Mutations in an antibody Fv designed against ArdR

The target was the antirestriction protein ArdR from the Pseudomonas syringae group, and the binder was an antibody Fv.

Target sequence: MQQLIEALRSTAAKWRAGNLEYREGVVLIWQGAVYGWKDSLRDPSDENPGVYAVNETDHIFIAEGGDECNGAKCWVAAVLDNK

Starting design: VH: QVQLQESGPGLVKPSETLSLTCTVSGGSISSSFQYFGWIRQPPGKGLEWIGSIFNFGRIQYNPSLKSRVTISVDTSKNQFSLKMNSMTAADTAVYYCARDHDKPRRTKELRPNGWFEYWGQGTLVTVSS VL: QSALTQPPSVSGAPGQRVAISCTGSSANSRAFTNVHWYQQLPRTAPKLLIYGNDKRPSGVPDRFSGSQSGTSASLVITGLQPEDEADYFCQSGDIRSLTVVFGTGTKVTVL

Folding the sequences together gives this model.
Amino acid sequence: MQQLIEALRSTAAKWRAGNLEYREGVVLIWQGAVYGWKDSLRDPSDENPGVYAVNETDHIFIAEGGDECNGAKCWVAAVLDNK
Amino acid sequence: QVQLQESGPGLVKPSETLSLTCTVSGGSISSSFQYFGWIRQPPGKGLEWIGSIFNFGRIQYNPSLKSRVTISVDTSKNQFSLKMNSMTAADTAVYYCARDHDKPRRTKELRPNGWFEYWGQGTLVTVSS
Amino acid sequence: QSALTQPPSVSGAPGQRVAISCTGSSANSRAFTNVHWYQQLPRTAPKLLIYGNDKRPSGVPDRFSGSQSGTSASLVITGLQPEDEADYFCQSGDIRSLTVVFGTGTKVTVL
């Protein structure tokens, strides 16, 4: 879990460093690679279940529920415990 | 104006490897907003997608061709390339490179568009002894 | 992998209306939500005609229109002109997987 979180944050930060005008919103990651960006954490049905989203403050969300035909049902925080 | 041009041999012997290059002008291949593809068309037949790359570093291949196809990028030359192993007569076709639609800088989302607005002229590749 | 099904040909007289269907296989029926259309004149590269089901790029006449419902899409040409004689291909793709599938193609003949 922690190593995955660090990899996702690093991957998103690398993308944002090359795309400075996109400082807000979420970076979309599938199977370890950035495939897109959205201005906010919205519309989970646009994404496959299992897509990660990394916001501007390095919080991580995963698209959950649904299926490949209909897309995901919701965004869920990948780390629910903020200890 | 974005322009694409295919280059490579017009004749390939059976079992050999095809190597094609697409040169992009009027825009950078390393832009994070763009999706590039290879499509082929056998004479008198329809279009077949071979594979694509988008500048986030993701490559996708047609599953029926995946075992013998490689797509690569040379950003210093503003080019992307197709390599296809084990060519047969069935691979005789016009080969096109193509790019998706331009995206506005300030948008609510970025992702590959998945349709091709800019096409090269195509290059005929004949597989013959 | 599976091509989208189109009729092999359609025909019409100048000024008439023709429609071209594009139908997904049962494997693609639930993901058939974004369809694009290309016109290919003889010995030329394909040209984007319709994208995102019903949107026309700049320079495409409004006599070309597209629609989508369920597992089927349609390209309609009204006011058919002799220069519309060409091959037409639909295309779908999954924006999540970035895969591309072309239709089998339809030859439009102007009588």

The site comprised strand residues from Leu28 to Lys38, helical residues including Trp15 and Asp46, and loops bearing Asn19, Asp39, Glu47, Asn48 and Cys69. All structures and binding outcomes were computed, not measured. Numbering is sequential along each chain; binder residues are marked VH or VL, and unmarked residues belong to the target. Each trial was compared with the template, the best design up to that point.

Trial 1. With VH Phe33 to Asp and VH Glu109 to Leu, binding was expected to be weaker than the template's. VH Phe33, in CDR-H1, had made no persistent contact. VH Glu109, in CDR-H3, had lain against Lys38 and formed a salt bridge with Arg42, though near the like-charged Asp46. Leucine cannot form that bridge, but the variant could not be placed reliably, leaving the cause open.

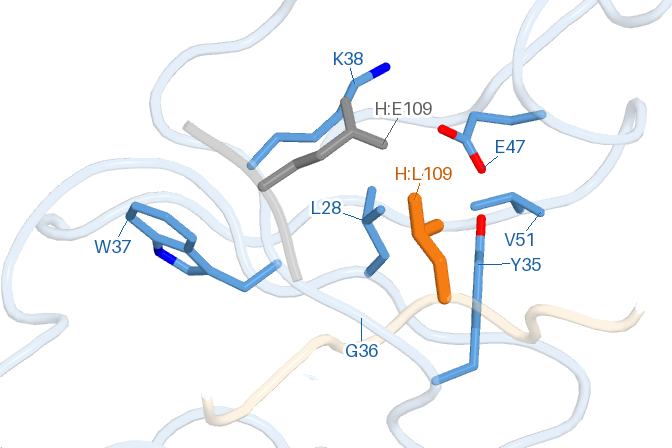
VH Glu109 to Leu near target Lys38 and Glu47, overlaid on the earlier pose, with the old side chain gray, the new one orange and target residues blue. Each close-up shows one of several predicted models, with close polar atoms joined by dashes; a bond that most other predictions lack is treated as absent in the text.

Trial 2. VH Arg111 to Tyr was a predicted loss for binding. This CDR-H3 arginine had formed a salt bridge with Glu47 while lying near Lys38. The variant's placement was uncertain, but the bridge may have been worth more than relief from the like charge.

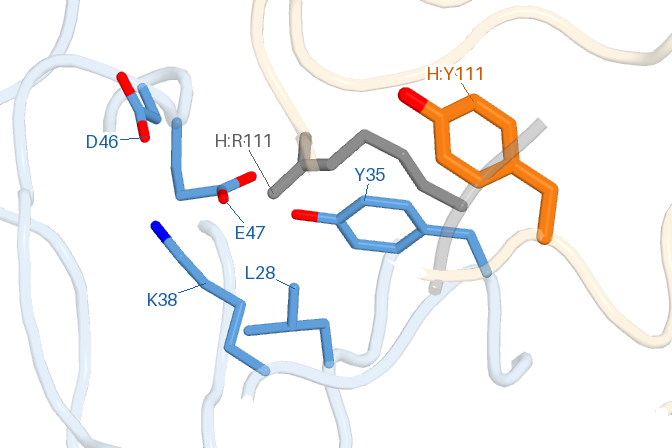
VH Arg111 to Tyr near target Lys38, Asp46 and Glu47.

Trial 3. The variant with VH Phe33 to Leu and VH Phe56 to Thr was predicted to bind less tightly than the template. The mutations removed the CDR-H2 ring that had rested on Trp15. No dependable binding geometry emerged to show whether this explained the result.

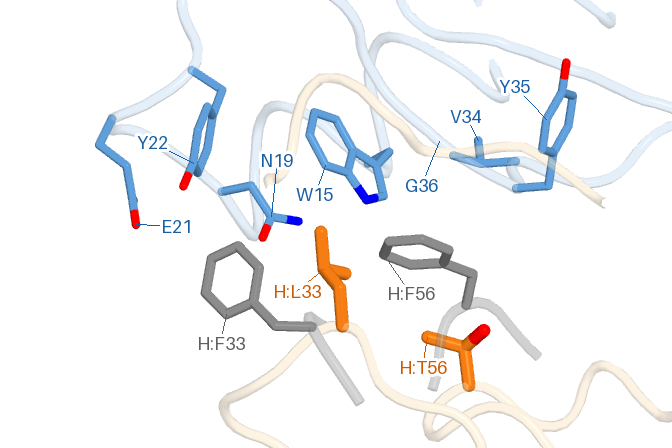
VH Phe33 to Leu and VH Phe56 to Thr, overlaid on the earlier pose, near target Trp15, Val34 and Tyr35.

Trial 4. With VH Phe56 to Thr and VH Arg58 to Leu, both in CDR-H2, binding was expected to be far stronger, and this variant became the template. VH Thr56 gave up the Trp15 contact, instead touching Val34 and hydrogen-bonding to its backbone. VH Leu58 lay against Trp30, Ala33 and Tyr35, where arginine had made no lasting contact. VH Phe33 also reached Tyr35, although hydrogen bonds to Asn19 and Tyr22 were lost. A small hydroxyl group beside a nonpolar side chain appeared to suit this strand surface.

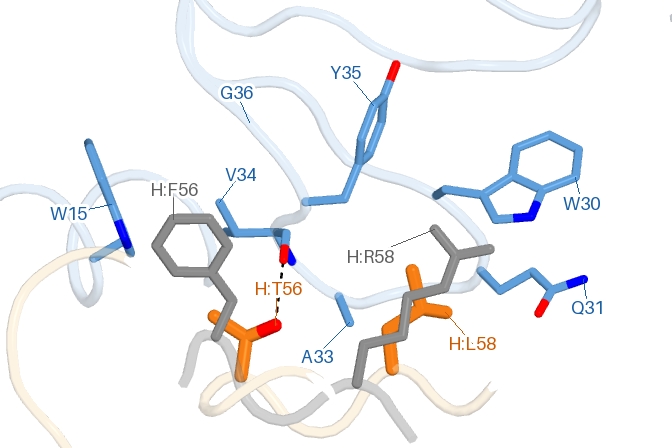
VH Arg58 to Leu and VH Phe56 to Thr with target Trp30, Ala33, Val34 and Tyr35.

Trial 5. Together, VH Phe33 to Met, VH Thr56 to Phe and VL Arg96 to Ser were a large predicted loss. VH Met33 met Trp15 and Gly36 instead of Tyr35, and VH Phe56 exchanged the Val34 bond for contact with Trp15. In CDR-L3, VL Arg96 had hydrogen-bonded to the backbones of Ser45, Glu68 and Cys69. The shorter serine reached only Asp46, Glu47 and Asn48. Any of these changes could have contributed.

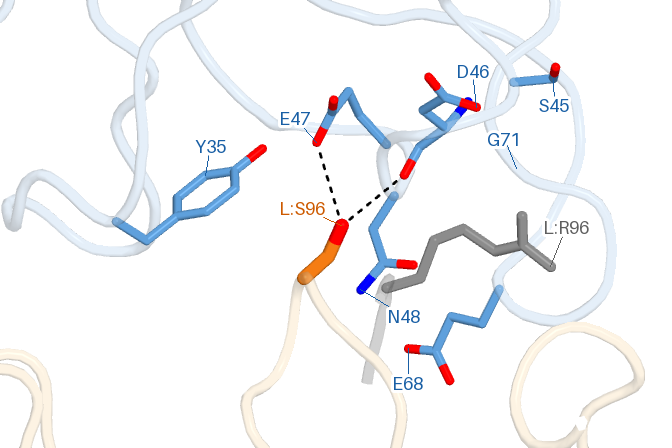
VL Arg96 to Ser near target Ser45, Asp46, Glu47, Asn48 and Glu68.

Trial 6. The VH Lys108 to Gly variant was predicted to bind far less tightly. This CDR-H3 lysine had touched Asp39 and used its backbone to hydrogen-bond to Asp39 and Arg42. Glycine could form such bonds, but its flexibility may have loosened the loop; the variant's position on the target was unresolved.

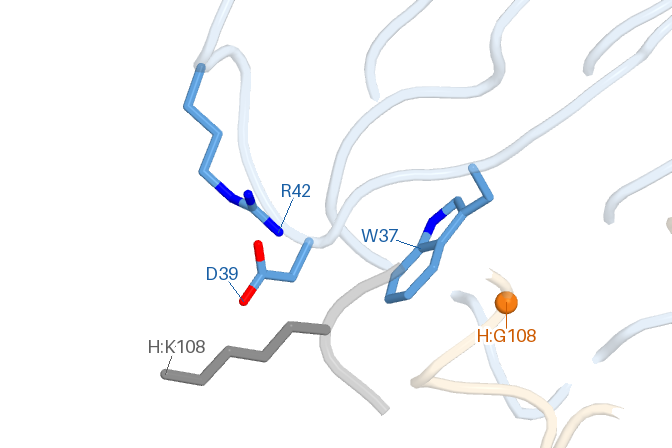
VH Lys108 to Gly, overlaid on the earlier pose, near target Asp39 and Arg42.

Trial 7. With VH Phe33 to Tyr, VH Phe54 to Lys and VL Arg96 to Tyr, binding was expected to be far weaker. The Fv shifted, and both VH positions left Tyr35: VH Tyr33 met Tyr22, and VH Lys54, in CDR-H2, hydrogen-bonded to Asn19. VL Tyr96 lay among Trp30, Tyr35, Asn48 and Val51. These contacts apparently did not compensate for losing the arginine's network and the VH Thr56 bond to Val34.

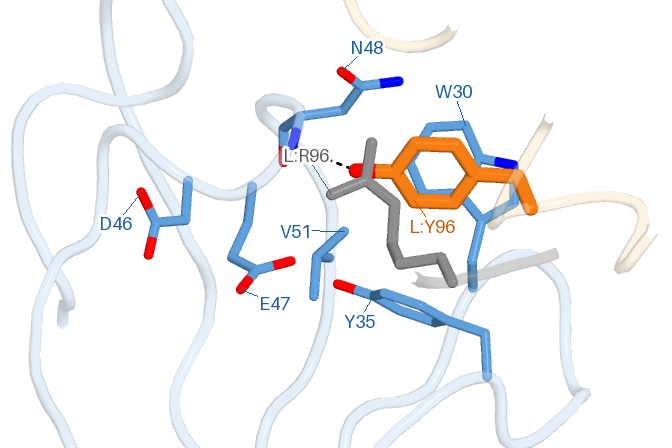
VL Arg96 to Tyr, with the old binder overlaid on the new pose, near target Trp30, Tyr35 and Asn48.

Trial 8. Together, VH Phe33 to Leu, VH Thr107 to Lys and VL Ile95 to Arg were a predicted gain, and all were carried forward. VH Leu33 retained the Tyr35 contact, while neighboring VH Ser32 gained hydrogen bonds to Trp15 and Asn19. VH Lys107 only grazed Trp37, and VL Arg95 lost the isoleucine's contact with Asp46. Better seating of CDR-H1 or added positive charge near an acidic site may have helped, but neither was isolated.

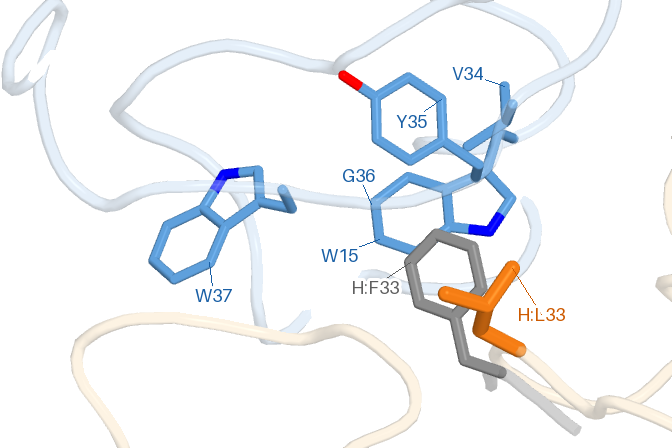
VH Phe33 to Leu with target Trp15, Val34, Tyr35 and Gly36.

Trial 9. The VH Phe54 to Leu variant was predicted to bind more tightly and became the template. Leucine kept the ring's contact with Tyr35, and VH Leu33 now also reached Val34 and Gly36. VH Ser32 bonded to Asn19 through its backbone instead, while VL Arg96 lost its Asn70 contact and its backbone bond to Asn48. The smaller nonpolar side chain may have let the VH loops settle closer to the strand.

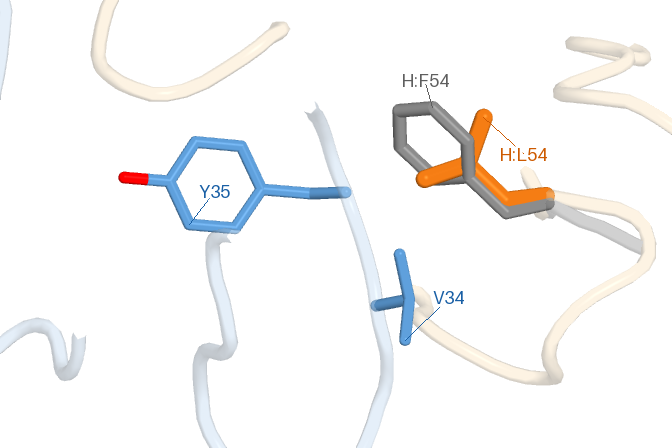
VH Phe54 to Leu with target Val34 and Tyr35.

Trial 10. With VH Lys108 to Tyr and VH Glu109 to Tyr, binding was expected to be weaker. VH Tyr108 preserved the interactions with Asp39 and Arg42. VH Tyr109 touched Lys38 and Asp46 and hydrogen-bonded to Glu47, removing the glutamate's like-charge pairing with Asp46. These seemingly favorable contacts did not explain the outcome.

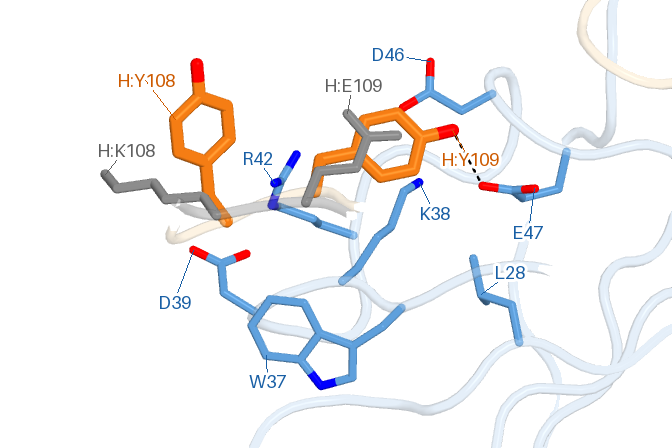
VH Lys108 to Tyr and VH Glu109 to Tyr near target Lys38, Asp39, Asp46 and Glu47.

Trial 11. VL Ser97 to Asp was predicted to be about neutral for binding and was not retained. Both side chains only brushed Asn48, suggesting that this CDR-L3 position was too peripheral for the charge to matter much.

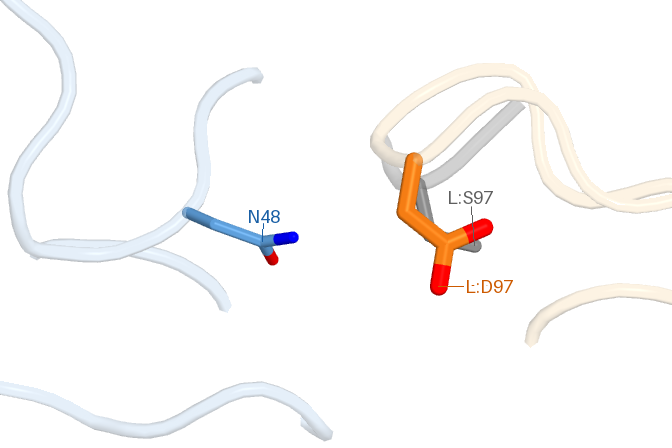
VL Ser97 to Asp beside target Asn48.

Trial 12. The variant with VH Ser31 to Gly, VH Ser32 to Asp and VH Thr56 to Pro was predicted to bind less tightly. VH residue 31 remained marginal, but VH Asp32 lost the backbone bonds to Trp15 and Asn19. VH Pro56, lacking a hydrogen-bond donor, no longer engaged Val34, and VL Arg96 lost its bond to Asn48. These losses plausibly acted together.

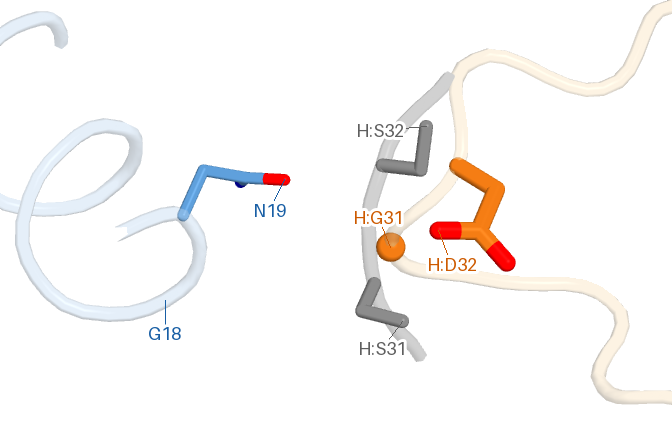
VH Ser32 to Asp and VH Ser31 to Gly near target Gly18 and Asn19.

Trial 13. With VH Leu54 to Lys and VL Arg96 to Leu, binding was expected to be far weaker. The Fv shifted, and VH Lys54 left Tyr35, scarcely reaching Asn19. VL Leu96 met Trp30, Tyr35 and Asn48 but could not reproduce the arginine's hydrogen bonds, and CDR-H1 also lost contacts. As in trial 7, the effects of these two positions could not be separated.

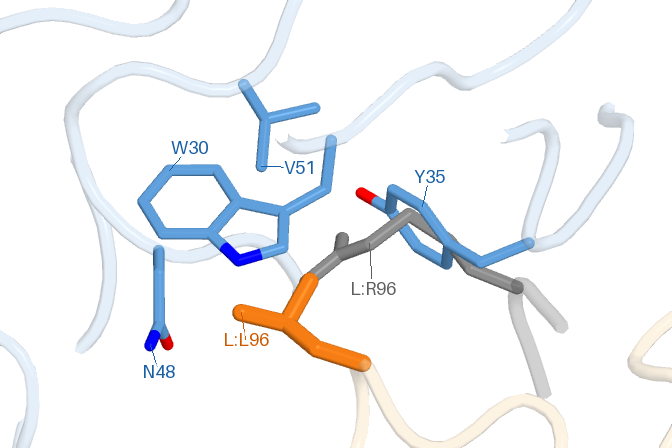
VL Arg96 to Leu, with the old binder overlaid on the new pose, near target Trp30, Tyr35 and Asn48.

Trial 14. VH Thr56 to Leu was a predicted loss. Leucine made no sustained contact where threonine had engaged Val34, and VH Ser32 lost its bonds to Trp15 and Asn19. This single mutation suggested that the target's backbone here favored a small hydrogen-bonding partner over nonpolar bulk.

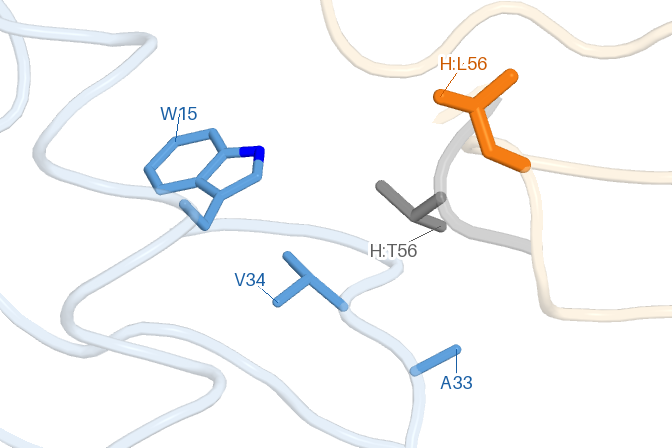
VH Thr56 to Leu near target Trp15, Ala33 and Val34.

Trial 15. The variant with VH Leu33 to Ile and VL Arg30 to Lys was predicted to bind far less tightly. VH Ile33 left Val34, Tyr35 and Gly36 and only grazed Tyr22. In CDR-L1, VL Lys30 lost the arginine's bond to the Glu68 backbone and most of its contact with Cys69. Both mutations were conservative, so branching and hydrogen-bond geometry probably mattered beyond hydrophobicity and charge.

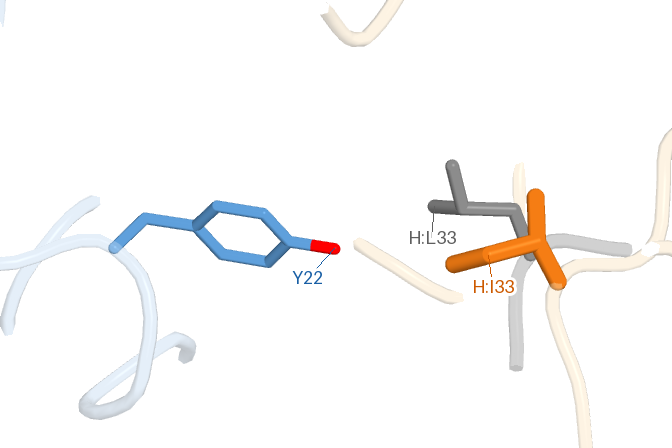
VH Leu33 to Ile, with the old binder overlaid on the new pose, near target Tyr22.

Trial 16. With VH Leu33 to Phe and VH Leu58 to Arg, binding was expected to be far weaker. VH Phe33 kept Tyr35 and Gly36 but lost Val34, while VH Arg58 kept Trp30 but lost Tyr35. VH Ser32 also lost its backbone bonds. The leucines, taken together, appeared to fit this surface better than the original residues.

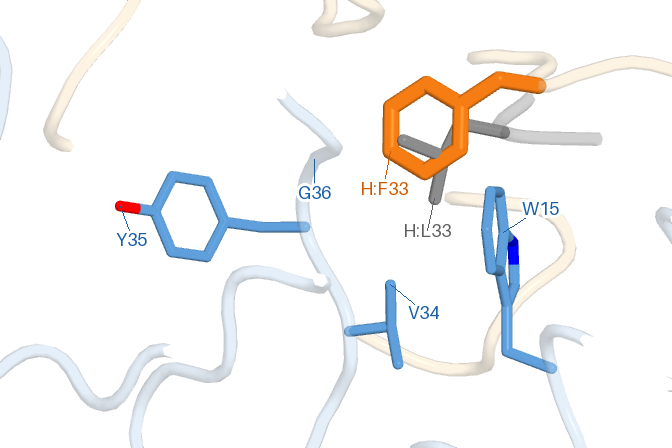
VH Leu33 to Phe with target Trp15, Val34, Tyr35 and Gly36.

The best design came from trial 9. It carried VH Leu33, Leu54, Thr56, Leu58 and Lys107 together with VL Arg95. It was predicted to bind far more strongly than the starting design, and its interface was modelled with confidence.

Final design: VH: QVQLQESGPGLVKPSETLSLTCTVSGGSISSSLQYFGWIRQPPGKGLEWIGSILNTGLIQYNPSLKSRVTISVDTSKNQFSLKMNSMTAADTAVYYCARDHDKPRRKKELRPNGWFEYWGQGTLVTVSS VL: QSALTQPPSVSGAPGQRVAISCTGSSANSRAFTNVHWYQQLPRTAPKLLIYGNDKRPSGVPDRFSGSQSGTSASLVITGLQPEDEADYFCQSGDRRSLTVVFGTGTKVTVL

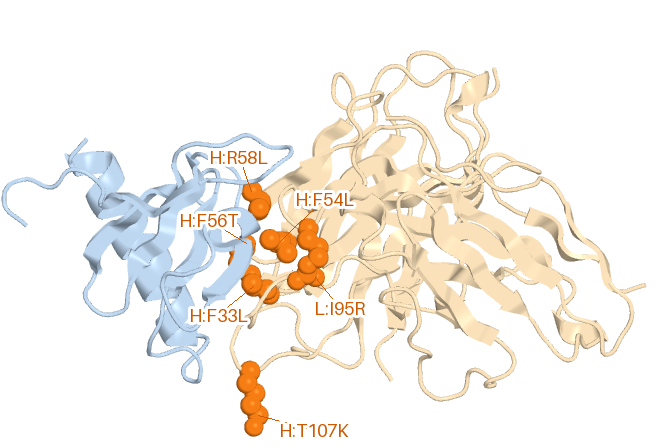
The final complex, with the target pale blue, the binder pale orange and side chains that differ from the start as orange spheres.

Overall, the predictions favored leucines at VH 33, 54 and 58 around Tyr35 and its neighbors, with threonine at VH 56 bonding to the Val34 backbone. The favored CDR-H3 retained backbone pairing of VH Lys108 with Asp39 and VH Leu110 with Trp37, along with VH Glu109 and the salt bridge from VH Arg111 to Glu47. Arginines at VL 30 and 96 supplied hydrogen bonds to the target's backbone near Glu68, and VH Ser32 bonded to Trp15 and Asn19.

The predictions disfavored glycine at VH 108, tyrosine at VH 111, leucine at VH 56 and, more mildly in chemical terms, phenylalanine in place of leucine at VH 54. They also disfavored variants carrying lysine at VH 54 or replacing either of those VL arginines, although these mutations were tested only in combination.